The surface covered by this antibody Fv lay on dihydrofolate reductase from Kribbella speibonae. It comprised a hydrophobic pocket and a neighbouring, more polar loop. No binding was measured: the structures and outcomes all came from computation.

Target sequence: MRKLIYGMNVTIDGYIAATGDDIGWSAPSDELFQWWLERELASGLSLYGRKVWEGMSAYWPTGDQQPDATAAQIEFARNWRDTRKVVFSSTIDKVDWNTRLVTGDAIAEITRLRAEDGDPMSIAGATLAAAVMRAGLIDEYQVVTHPVLVGGGTPFFTALDSWVNLDPVERRTFPGGVLLTRYETRR

Starting Fv, with each chain numbered sequentially: VH: EVKLVESGGGLVKPGGSLKLSCAASGFTVSNEYMSWVRQTPEKRLEWVVSINQEGDLHYLDSVKGRFTVSRDNARNILYLQMTSLRSEDTAMYFCARIRTYSSDSGGGMDVWGAGTSVTVSS VL: DVLMTQTPLSLPVSLGDQASISCRSSQTKGYFFLRFYADWFLQKPGQSPKLLIYKTSNRFSGVPDRFSGSGSGTDFTLKISRVEAEDLGVYYCFQDFKFPFTFGGGTKLEIK

The two are predicted to dock like this:
Amino acid sequence: MRKLIYGMNVTIDGYIAATGDDIGWSAPSDELFQWWLERELASGLSLYGRKVWEGMSAYWPTGDQQPDATAAQIEFARNWRDTRKVVFSSTIDKVDWNTRLVTGDAIAEITRLRAEDGDPMSIAGATLAAAVMRAGLIDEYQVVTHPVLVGGGTPFFTALDSWVNLDPVERRTFPGGVLLTRYETRR
Amino acid sequence: EVKLVESGGGLVKPGGSLKLSCAASGFTVSNEYMSWVRQTPEKRLEWVVSINQEGDLHYLDSVKGRFTVSRDNARNILYLQMTSLRSEDTAMYFCARIRTYSSDSGGGMDVWGAGTSVTVSS
Amino acid sequence: DVLMTQTPLSLPVSLGDQASISCRSSQTKGYFFLRFYADWFLQKPGQSPKLLIYKTSNRFSGVPDRFSGSGSGTDFTLKISRVEAEDLGVYYCFQDFKFPFTFGGGTKLEIK
Repeated sequence: MRKLIYGMNVTIDGYIAATGDDIGWSAPSDELFQWWLERELASGLSLYGRKVWEGMSAYWPTGDQQPDATAAQIEFARNWRDTRKVVFSSTIDKVDWNTRLVTGDAIAEITRLRAEDGDPMSIAGATLAAAVMRAGLIDEYQVVTHPVLVGGGTPFFTALDSWVNLDPVERRTFPGGVLLTRYETRR
Repeated sequence: EVKLVESGGGLVKPGGSLKLSCAASGFTVSNEYMSWVRQTPEKRLEWVVSINQEGDLHYLDSVKGRFTVSRDNARNILYLQMTSLRSEDTAMYFCARIRTYSSDSGGGMDVWGAGTSVTVSS
Repeated sequence: DVLMTQTPLSLPVSLGDQASISCRSSQTKGYFFLRFYADWFLQKPGQSPKLLIYKTSNRFSGVPDRFSGSGSGTDFTLKISRVEAEDLGVYYCFQDFKFPFTFGGGTKLEIK
């Protein structure tokens, strides 16, 4: 089995992006960036919705080539190009950097991927994650809460038919009042 | 003493070619993040091309396919080969070193040459 | 492309005045996992540009402490606490974060 992790930067009012897909509020401290890097290095597979794929691929393919890229940024960019990725979209026509495009049933494919043995996989993108969350497939939640209210946008959470109990695994603070909370799904 | 000296500018007709040189002293060109930056007659600064220590190249879209950066490491010179020149390429061309990131010292074009003038006119 | 918009285009001052120059990035939406920075240059008449501020707020070696840089999100500011004659010229902001690298349009600091 491959553990499925849903983790995003989130506003205190529960959004992963403000109106207009604005993520400017999520700029990390060096310490938080190091945490994201270590998380990405430990990942065996990244699952993206369309908007996250577009946002990541707009920068990270060459993110190690800017003159002000830190050692951590260089490592992140190099790892990102090589990490096995799956993008779920019916509107994207081309993907690169070790990525497979899936245009069909996302739940069926993610169920199949979850049955593989290997390092954890991560899912990013609220529309994709909402379907996966309603299907009960998320094994761990990683909520990186920033001290901001944006009042609208793309929600991290979705409506559920019943409660899902979680076990807390980690709480950690970062500079700028950012809080990581990790929860495993109780099964 | 860290210094950059550009040369090779001049007057050329549209469609023509020029090869600019940037001679460096006080540091090794191939160990640095190097760029060409141009300043138009309207005083607008425009990044043209960079080459990093790994040899990765990035060109401004409007010059891609027409301009080529190369290095002569034995002579410590950065070149800009310009072909199919257009009137909008008229500018003062500067060679610049970009500081690469380390803890607190990364970022910024810390060394500039005095520039070489390129005029593209019929 | 990331546009860097400077205001004002011209800033007339008296010697000893405080001056403030603004630069705004067109990248209002941010990038995943990244902080956006700006650099500042001064170009005096007949000279090439010289680095003043890198990474938004760090003074380059030899730059007087009357210069300070700051930024919040995509908005960047250069301040001069007390303008001297040697500070006159054109100021440019710059980003080397995302290709193509881009400069602001310039702000001319000049005597009233």

At the start, light-chain CDR1 reached into the pocket, among target Phe33, Trp36, Met56, Tyr59, Trp60 and Phe76. Light-chain CDR3 and the heavy chain met the target loop around Gln65, Gln66, Pro67 and Asp68. The best design at each point served as the parent.

In trial 1, with light-chain Thr28→Ser, the complex was predicted to hold about as before. Threonine had only grazed target Asp22, whereas serine hydrogen-bonded to it and made backbone bonds with target Ile23 and Gly24. Light-chain Lys29 lost contacts along the same stretch, suggesting an even exchange. The parent was kept.

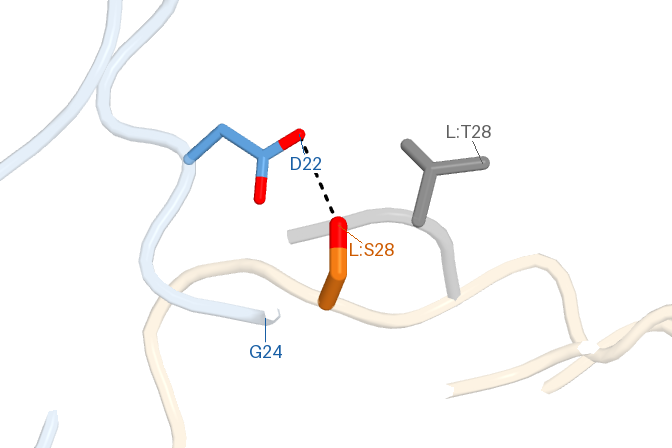
Light-chain Thr28→Ser beside target Asp22 and Gly24, with the old side chain gray, the new one orange and target residues blue. Here and below, any dashes link polar atoms that lie close in one sampled model; a bond that most other predictions lack is treated as absent in the text.

Trial 2 combined heavy-chain Ser102→Gln with light-chain Tyr31→Pro and Asp96→Ser, and the modelled complex appeared about as stable as the parent. Proline lay against target Tyr59, as tyrosine had, and glutamine reached the target only faintly. Serine removed a negative charge near target Asp68 but loosened the contact with target Pro67. None was carried forward.

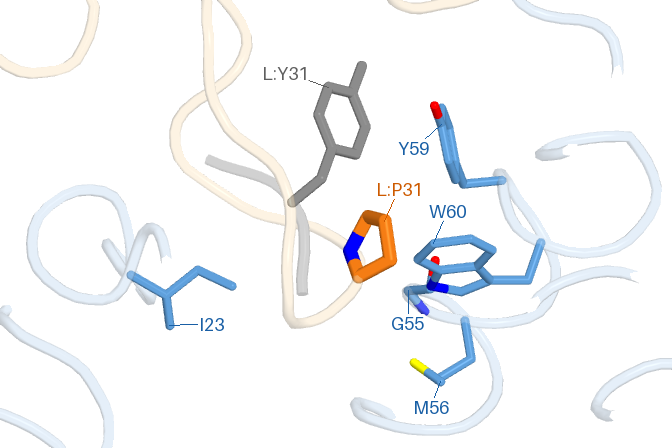
Light-chain Tyr31→Pro with target Ile23, Gly55, Met56, Tyr59 and Trp60.

Trial 3 evaluated light-chain Thr28→Lys, and the predicted effect on binding was neutral. Although lysine could in principle pair with target Asp22, it merely brushed that residue, as threonine had. The parent remained.

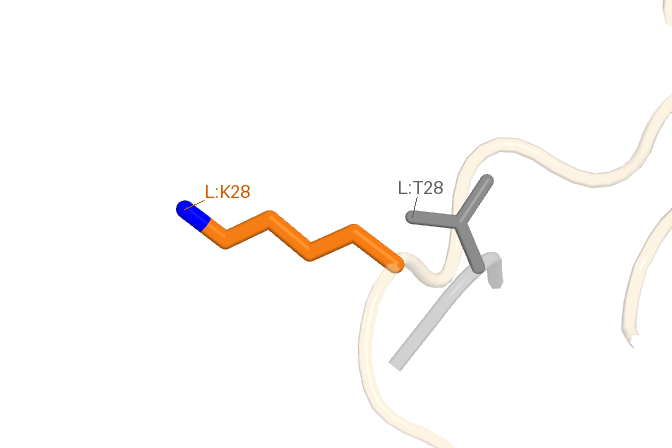
Light-chain Thr28→Lys, with no target residue close enough to be drawn.

In the trial 4 variant, with heavy-chain His58→Asn and Tyr101→Glu and light-chain Asp96→Ser, predicted binding was stronger than in the parent. Asparagine kept the hydrogen bond to target Gln65, while light-chain Phe99 took over histidine's contact with target Thr62. Glutamate preserved the backbone bond to target Pro67 and added contact with target Ala69. Serine stayed against that proline without a charge to repel target Asp68. That relief may have helped, but the same replacement had brought no net gain in trial 2's combination, and none could be credited alone. This became the parent.

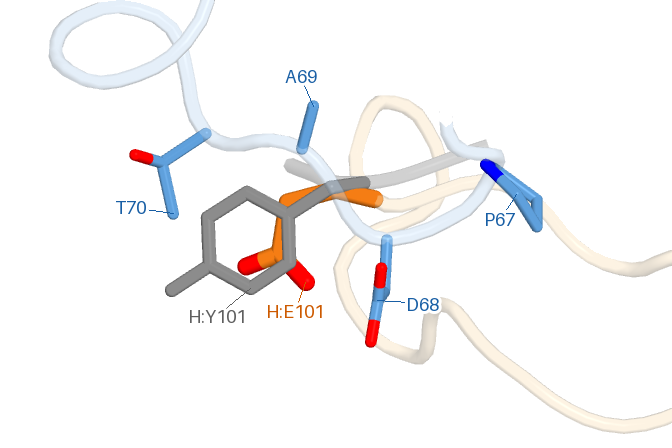
Heavy-chain Tyr101→Glu with target Pro67, Asp68, Ala69 and Thr70.

In trial 5, light-chain Lys29→Ala, Tyr31→Pro and Phe33→Gly were together expected to improve binding. Alanine settled against target Ile23 and proline against target Met56, Tyr59 and Trp60, where their predecessors had made only glancing contacts in the parent. Glycine gave up the ring that had met target Phe33, Trp36 and Phe76, but light-chain Phe32 now reached the last two. The loop seemed to have refitted as a unit, which might explain why proline had not helped in trial 2. All three were carried forward.

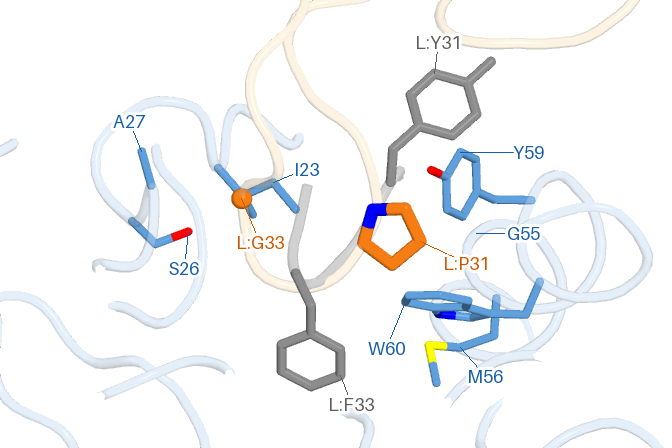
Light-chain Tyr31→Pro and Phe33→Gly with target Ile23, Ser26, Ala27, Gly55, Met56, Tyr59 and Trp60.

In trial 6, owing to light-chain Pro31→Leu, the modelled complex weakened. Leucine reached target Met8 and Trp36 and made a backbone hydrogen bond to target Asn9, but left target Tyr59 and Trp60. Light-chain Thr28 and Ala29 also lost target Asp22 and Ile23. Reaching deeper apparently did not repay the disturbance to the loop, and proline stayed.

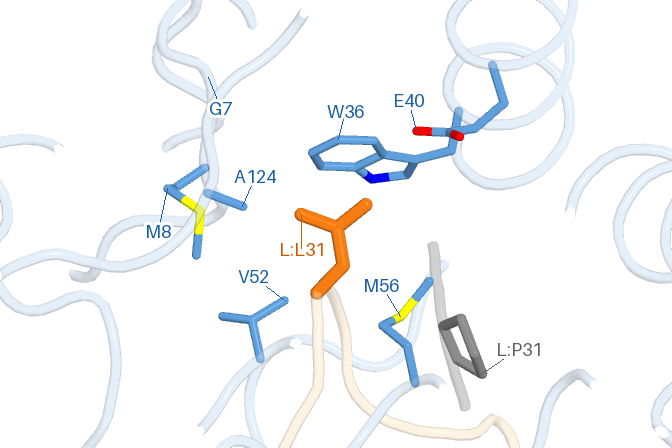
Light-chain Pro31→Leu near target Met8, Trp36, Val52 and Met56, with the old binder laid onto the new pose.

Carrying heavy-chain Asp56→His and Arg99→Ala and light-chain Pro31→Phe, the trial 7 complex was predicted to be far less stable than the parent. Both heavy-chain positions kept their previous contacts. Phenylalanine, much like leucine, traded target Tyr59 and Trp60 for Met8, Trp36 and Val52. This made it a plausible contributor, though its share was not isolated. The set was dropped.

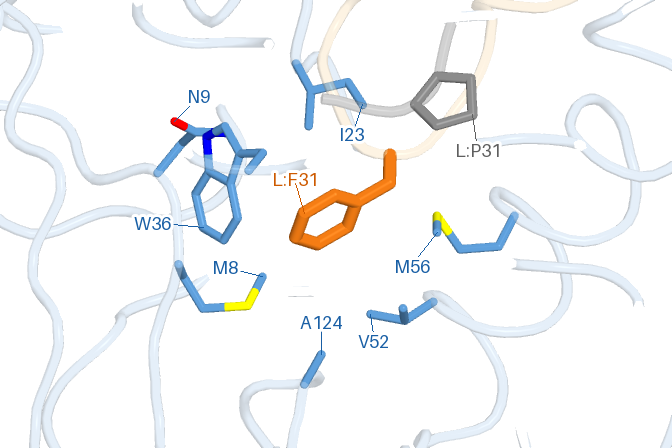
Light-chain Pro31→Phe near target Met8, Trp36, Val52 and Met56.

Trial 8 evaluated light-chain Gly30→Asp, Gly33→Asp and Phe97→Trp, and the prediction was strongly unfavorable. The first aspartate met target Gly55, while the second found no steady partner. Tryptophan only skimmed target Tyr59 and Gln66, which phenylalanine had held by packing and a backbone hydrogen bond. Charges beside a hydrophobic pocket, reduced backbone freedom and the bulkier ring could each have contributed. The parent stood.

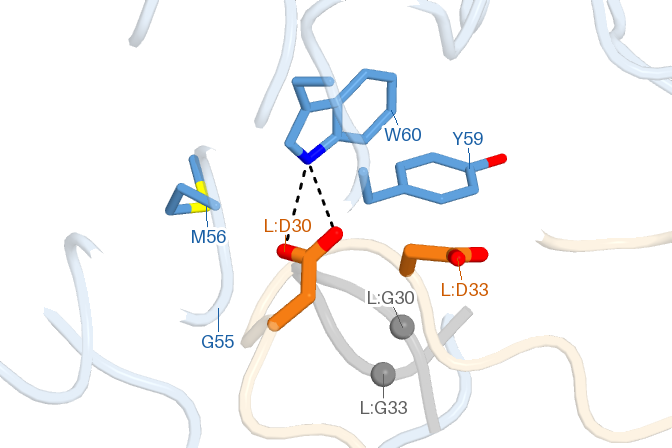
Light-chain Gly30→Asp and Gly33→Asp with target Gly55, Met56, Tyr59 and Trp60, the old binder laid onto the new pose.

In the trial 9 variant, with heavy-chain Thr100→Ser and light-chain Phe97→Gln and Phe101→Tyr, computed binding was much weaker than in the parent. Serine kept threonine's contact with target Pro67. Glutamine left target Tyr59 for Asp68, and tyrosine gained a hydrogen bond to target Gln66 but lost Pro67. Giving up two ring contacts may have outweighed the polar gain. None was retained.

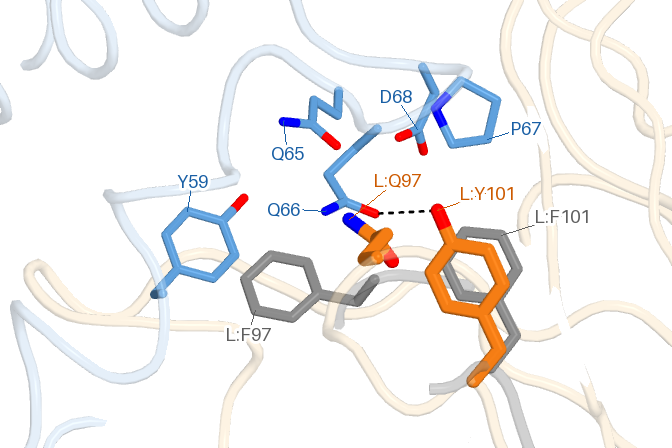
Light-chain Phe97→Gln and Phe101→Tyr with target Tyr59, Gln65, Gln66, Pro67 and Asp68.

In trial 10, heavy-chain Arg99→Val with light-chain Phe32→Val and Phe99→His was expected to weaken binding greatly. The heavy-chain position stayed marginal to the interface. In the pocket, valine kept target Phe33 and Trp60 but no longer reached Trp36, Met56 or Phe76, probably leaving space unfilled. Histidine exchanged broad contact with target Thr62, Gln65 and Gln66 for a hydrogen bond to the last. The parent was kept.

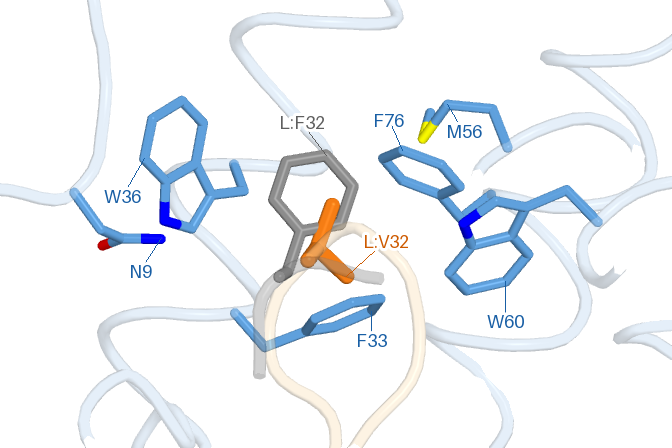
Light-chain Phe32→Val with target Asn9, Phe33, Trp36, Met56, Trp60 and Phe76.

In trial 11, owing to heavy-chain Ser103→Asp and Asp104→Pro together with light-chain Pro31→Glu, the modelled complex weakened. Neither heavy-chain position had steady target contact before or after. Glutamate retained target Met56 but lost Tyr59 and Trp60, consistent with a charge suiting this nonpolar patch poorly, although indirect heavy-chain effects remained possible. The set was discarded.

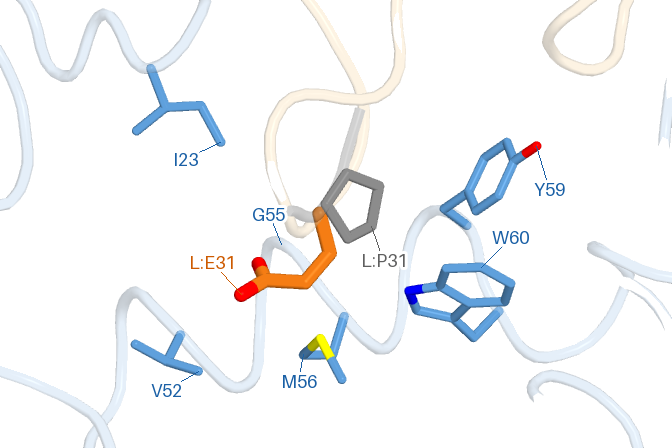
Light-chain Pro31→Glu near target Gly55, Met56, Tyr59 and Trp60.

Carrying heavy-chain Asp56→Ala, the trial 12 complex appeared as stable as the parent in the model. Alanine rested against target Gln65 just as aspartate had, suggesting that the carboxylate added little. The parent was unchanged.

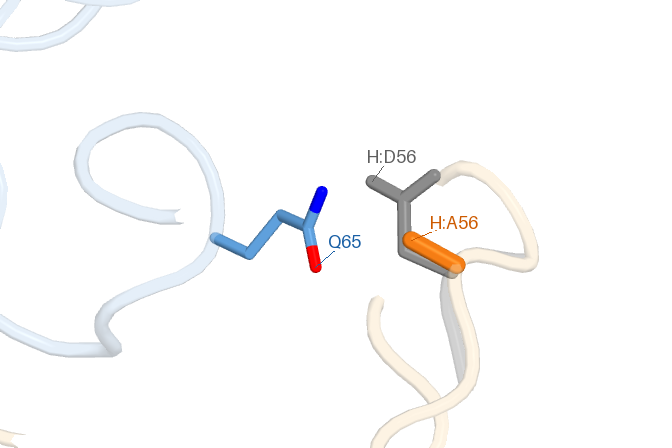
Heavy-chain Asp56→Ala beside target Gln65.

Trial 13 evaluated light-chain Phe97→Gly, and the computed call was unfavorable. Both the ring contact with target Tyr59 and the backbone hydrogen bond to target Gln66 faded. This single replacement supported a role for the phenylalanine, in keeping with the tryptophan and glutamine variants, which had also lost their hold on that tyrosine. Phenylalanine stayed.

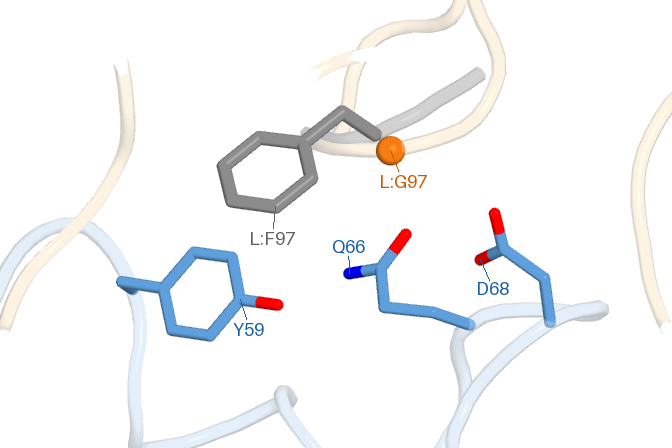
Light-chain Phe97→Gly with target Tyr59, Gln66 and Asp68.

In the trial 14 variant, with heavy-chain Asn58→Leu and Gly107→Asn and light-chain Phe101→Pro, predicted binding was far weaker than in the parent. The complex could not be placed reliably, so new contacts could not be read. Leucine lacked the amide that had bonded to target Gln65, and proline the aromatic ring that had met target Pro67; the glycine had made no steady contact. The cause remained uncertain, and the parent stood.

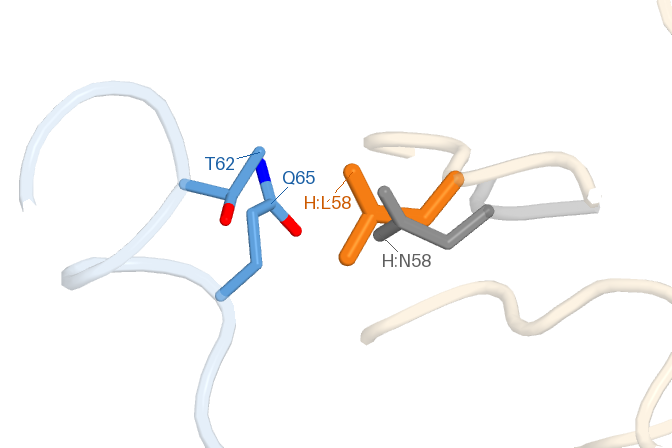
Heavy-chain Asn58→Leu with target Thr62 and Gln65.

In trial 15, light-chain Phe101→Trp was expected to improve binding. Tryptophan kept the contact with target Pro67 and added a hydrogen bond to target Gln66. An indole offers both a broad face and an NH donor, which probably let it do both jobs where trial 9's tyrosine had managed only the bond. Nearby, light-chain Ser96 regained target Pro67, while light-chain Phe97 lost its backbone bond to target Gln66. This became the parent.

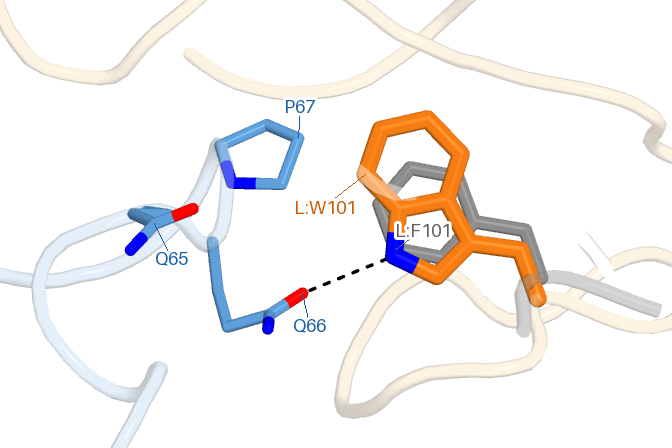
Light-chain Phe101→Trp with target Gln65, Gln66 and Pro67.

In trial 16, owing to heavy-chain Arg99→His with light-chain Gly30→Arg and Gly33→Pro, the modelled complex weakened sharply. Arginine met target Ile23 and proline reached target Phe33, Trp36 and Phe76, where the glycines had scarcely engaged. Histidine made no steady contact, however, and heavy-chain Thr100 and Glu101 lost their hold on target Pro67. A shifted pose may have cost more than the pocket contacts returned. None was kept.

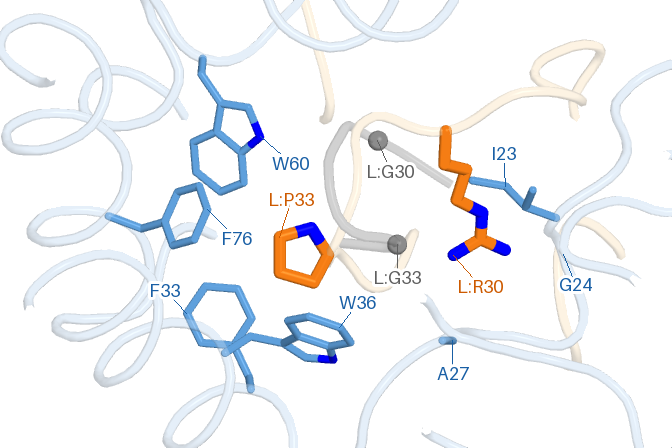
Light-chain Gly30→Arg and Gly33→Pro near target Ile23, Phe33, Trp36 and Phe76, with the old binder laid onto the new pose.

Carrying heavy-chain Asn58→Thr, the trial 17 complex was predicted to be far less stable than the parent. Threonine still hydrogen-bonded to target Gln65. Heavy-chain Glu101 lost its backbone bond to target Pro67 and light-chain Ser96 its contact there, but other contacts formed, and these changes did not readily explain so large a drop. Asparagine stayed.

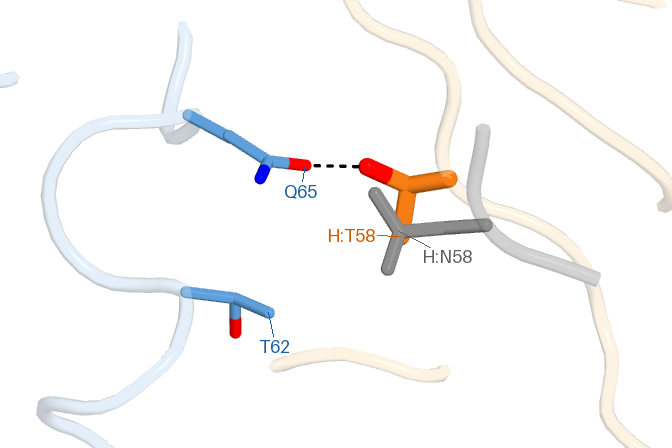
Heavy-chain Asn58→Thr with target Thr62 and Gln65.

The best design was that of trial 15, with a confidently modelled interface and predicted binding far better than at the start. It carried heavy-chain His58→Asn and Tyr101→Glu and light-chain Lys29→Ala, Tyr31→Pro, Phe33→Gly, Asp96→Ser and Phe101→Trp.

Final Fv: VH: EVKLVESGGGLVKPGGSLKLSCAASGFTVSNEYMSWVRQTPEKRLEWVVSINQEGDLNYLDSVKGRFTVSRDNARNILYLQMTSLRSEDTAMYFCARIRTESSDSGGGMDVWGAGTSVTVSS VL: DVLMTQTPLSLPVSLGDQASISCRSSQTAGPFGLRFYADWFLQKPGQSPKLLIYKTSNRFSGVPDRFSGSGSGTDFTLKISRVEAEDLGVYYCFQSFKFPWTFGGGTKLEIK

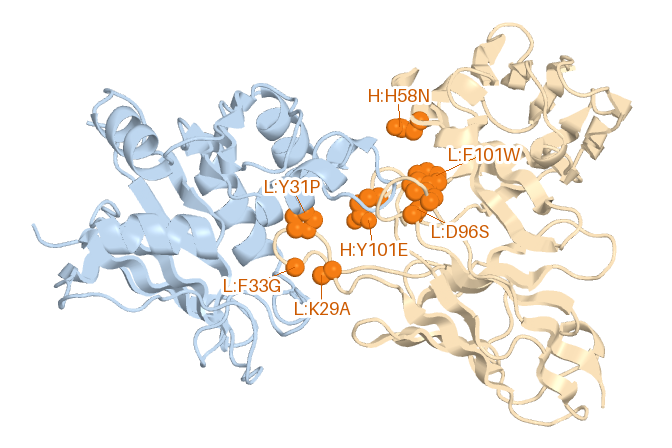
The whole final complex, with the target pale blue, the binder pale orange and side chains that differ from the start as orange spheres.

In the target's pocket, the predictions favored light-chain Phe32 and Leu34 as hydrophobic anchors, compact Pro31 against target Met56, Tyr59 and Trp60, and small neighbours in light-chain Ala29, Gly30 and Gly33. Target Tyr59 was also well served by the ring of light-chain Phe97. Along the polar loop, they favored light-chain Trp101 spanning target Gln66 and Pro67, light-chain Phe99 against target Thr62 and Gln66, and heavy-chain Asn58 bonded to target Gln65. Heavy-chain Glu101 bonded to target Pro67 through its backbone, and its charge was tolerated near target Asp68, as was neutral light-chain Ser96. Light-chain position 28 and heavy-chain position 56 showed some latitude.

The single replacements to avoid were leucine at light-chain 31, glycine at light-chain 97 and threonine at heavy-chain 58. On the less direct evidence of combinations, the predictions also disfavored shrinking light-chain Phe32, placing bulk or charge at light-chain 30, 31 or 33 in the refitted loop, and trading aromatic packing for a hydrogen bond alone.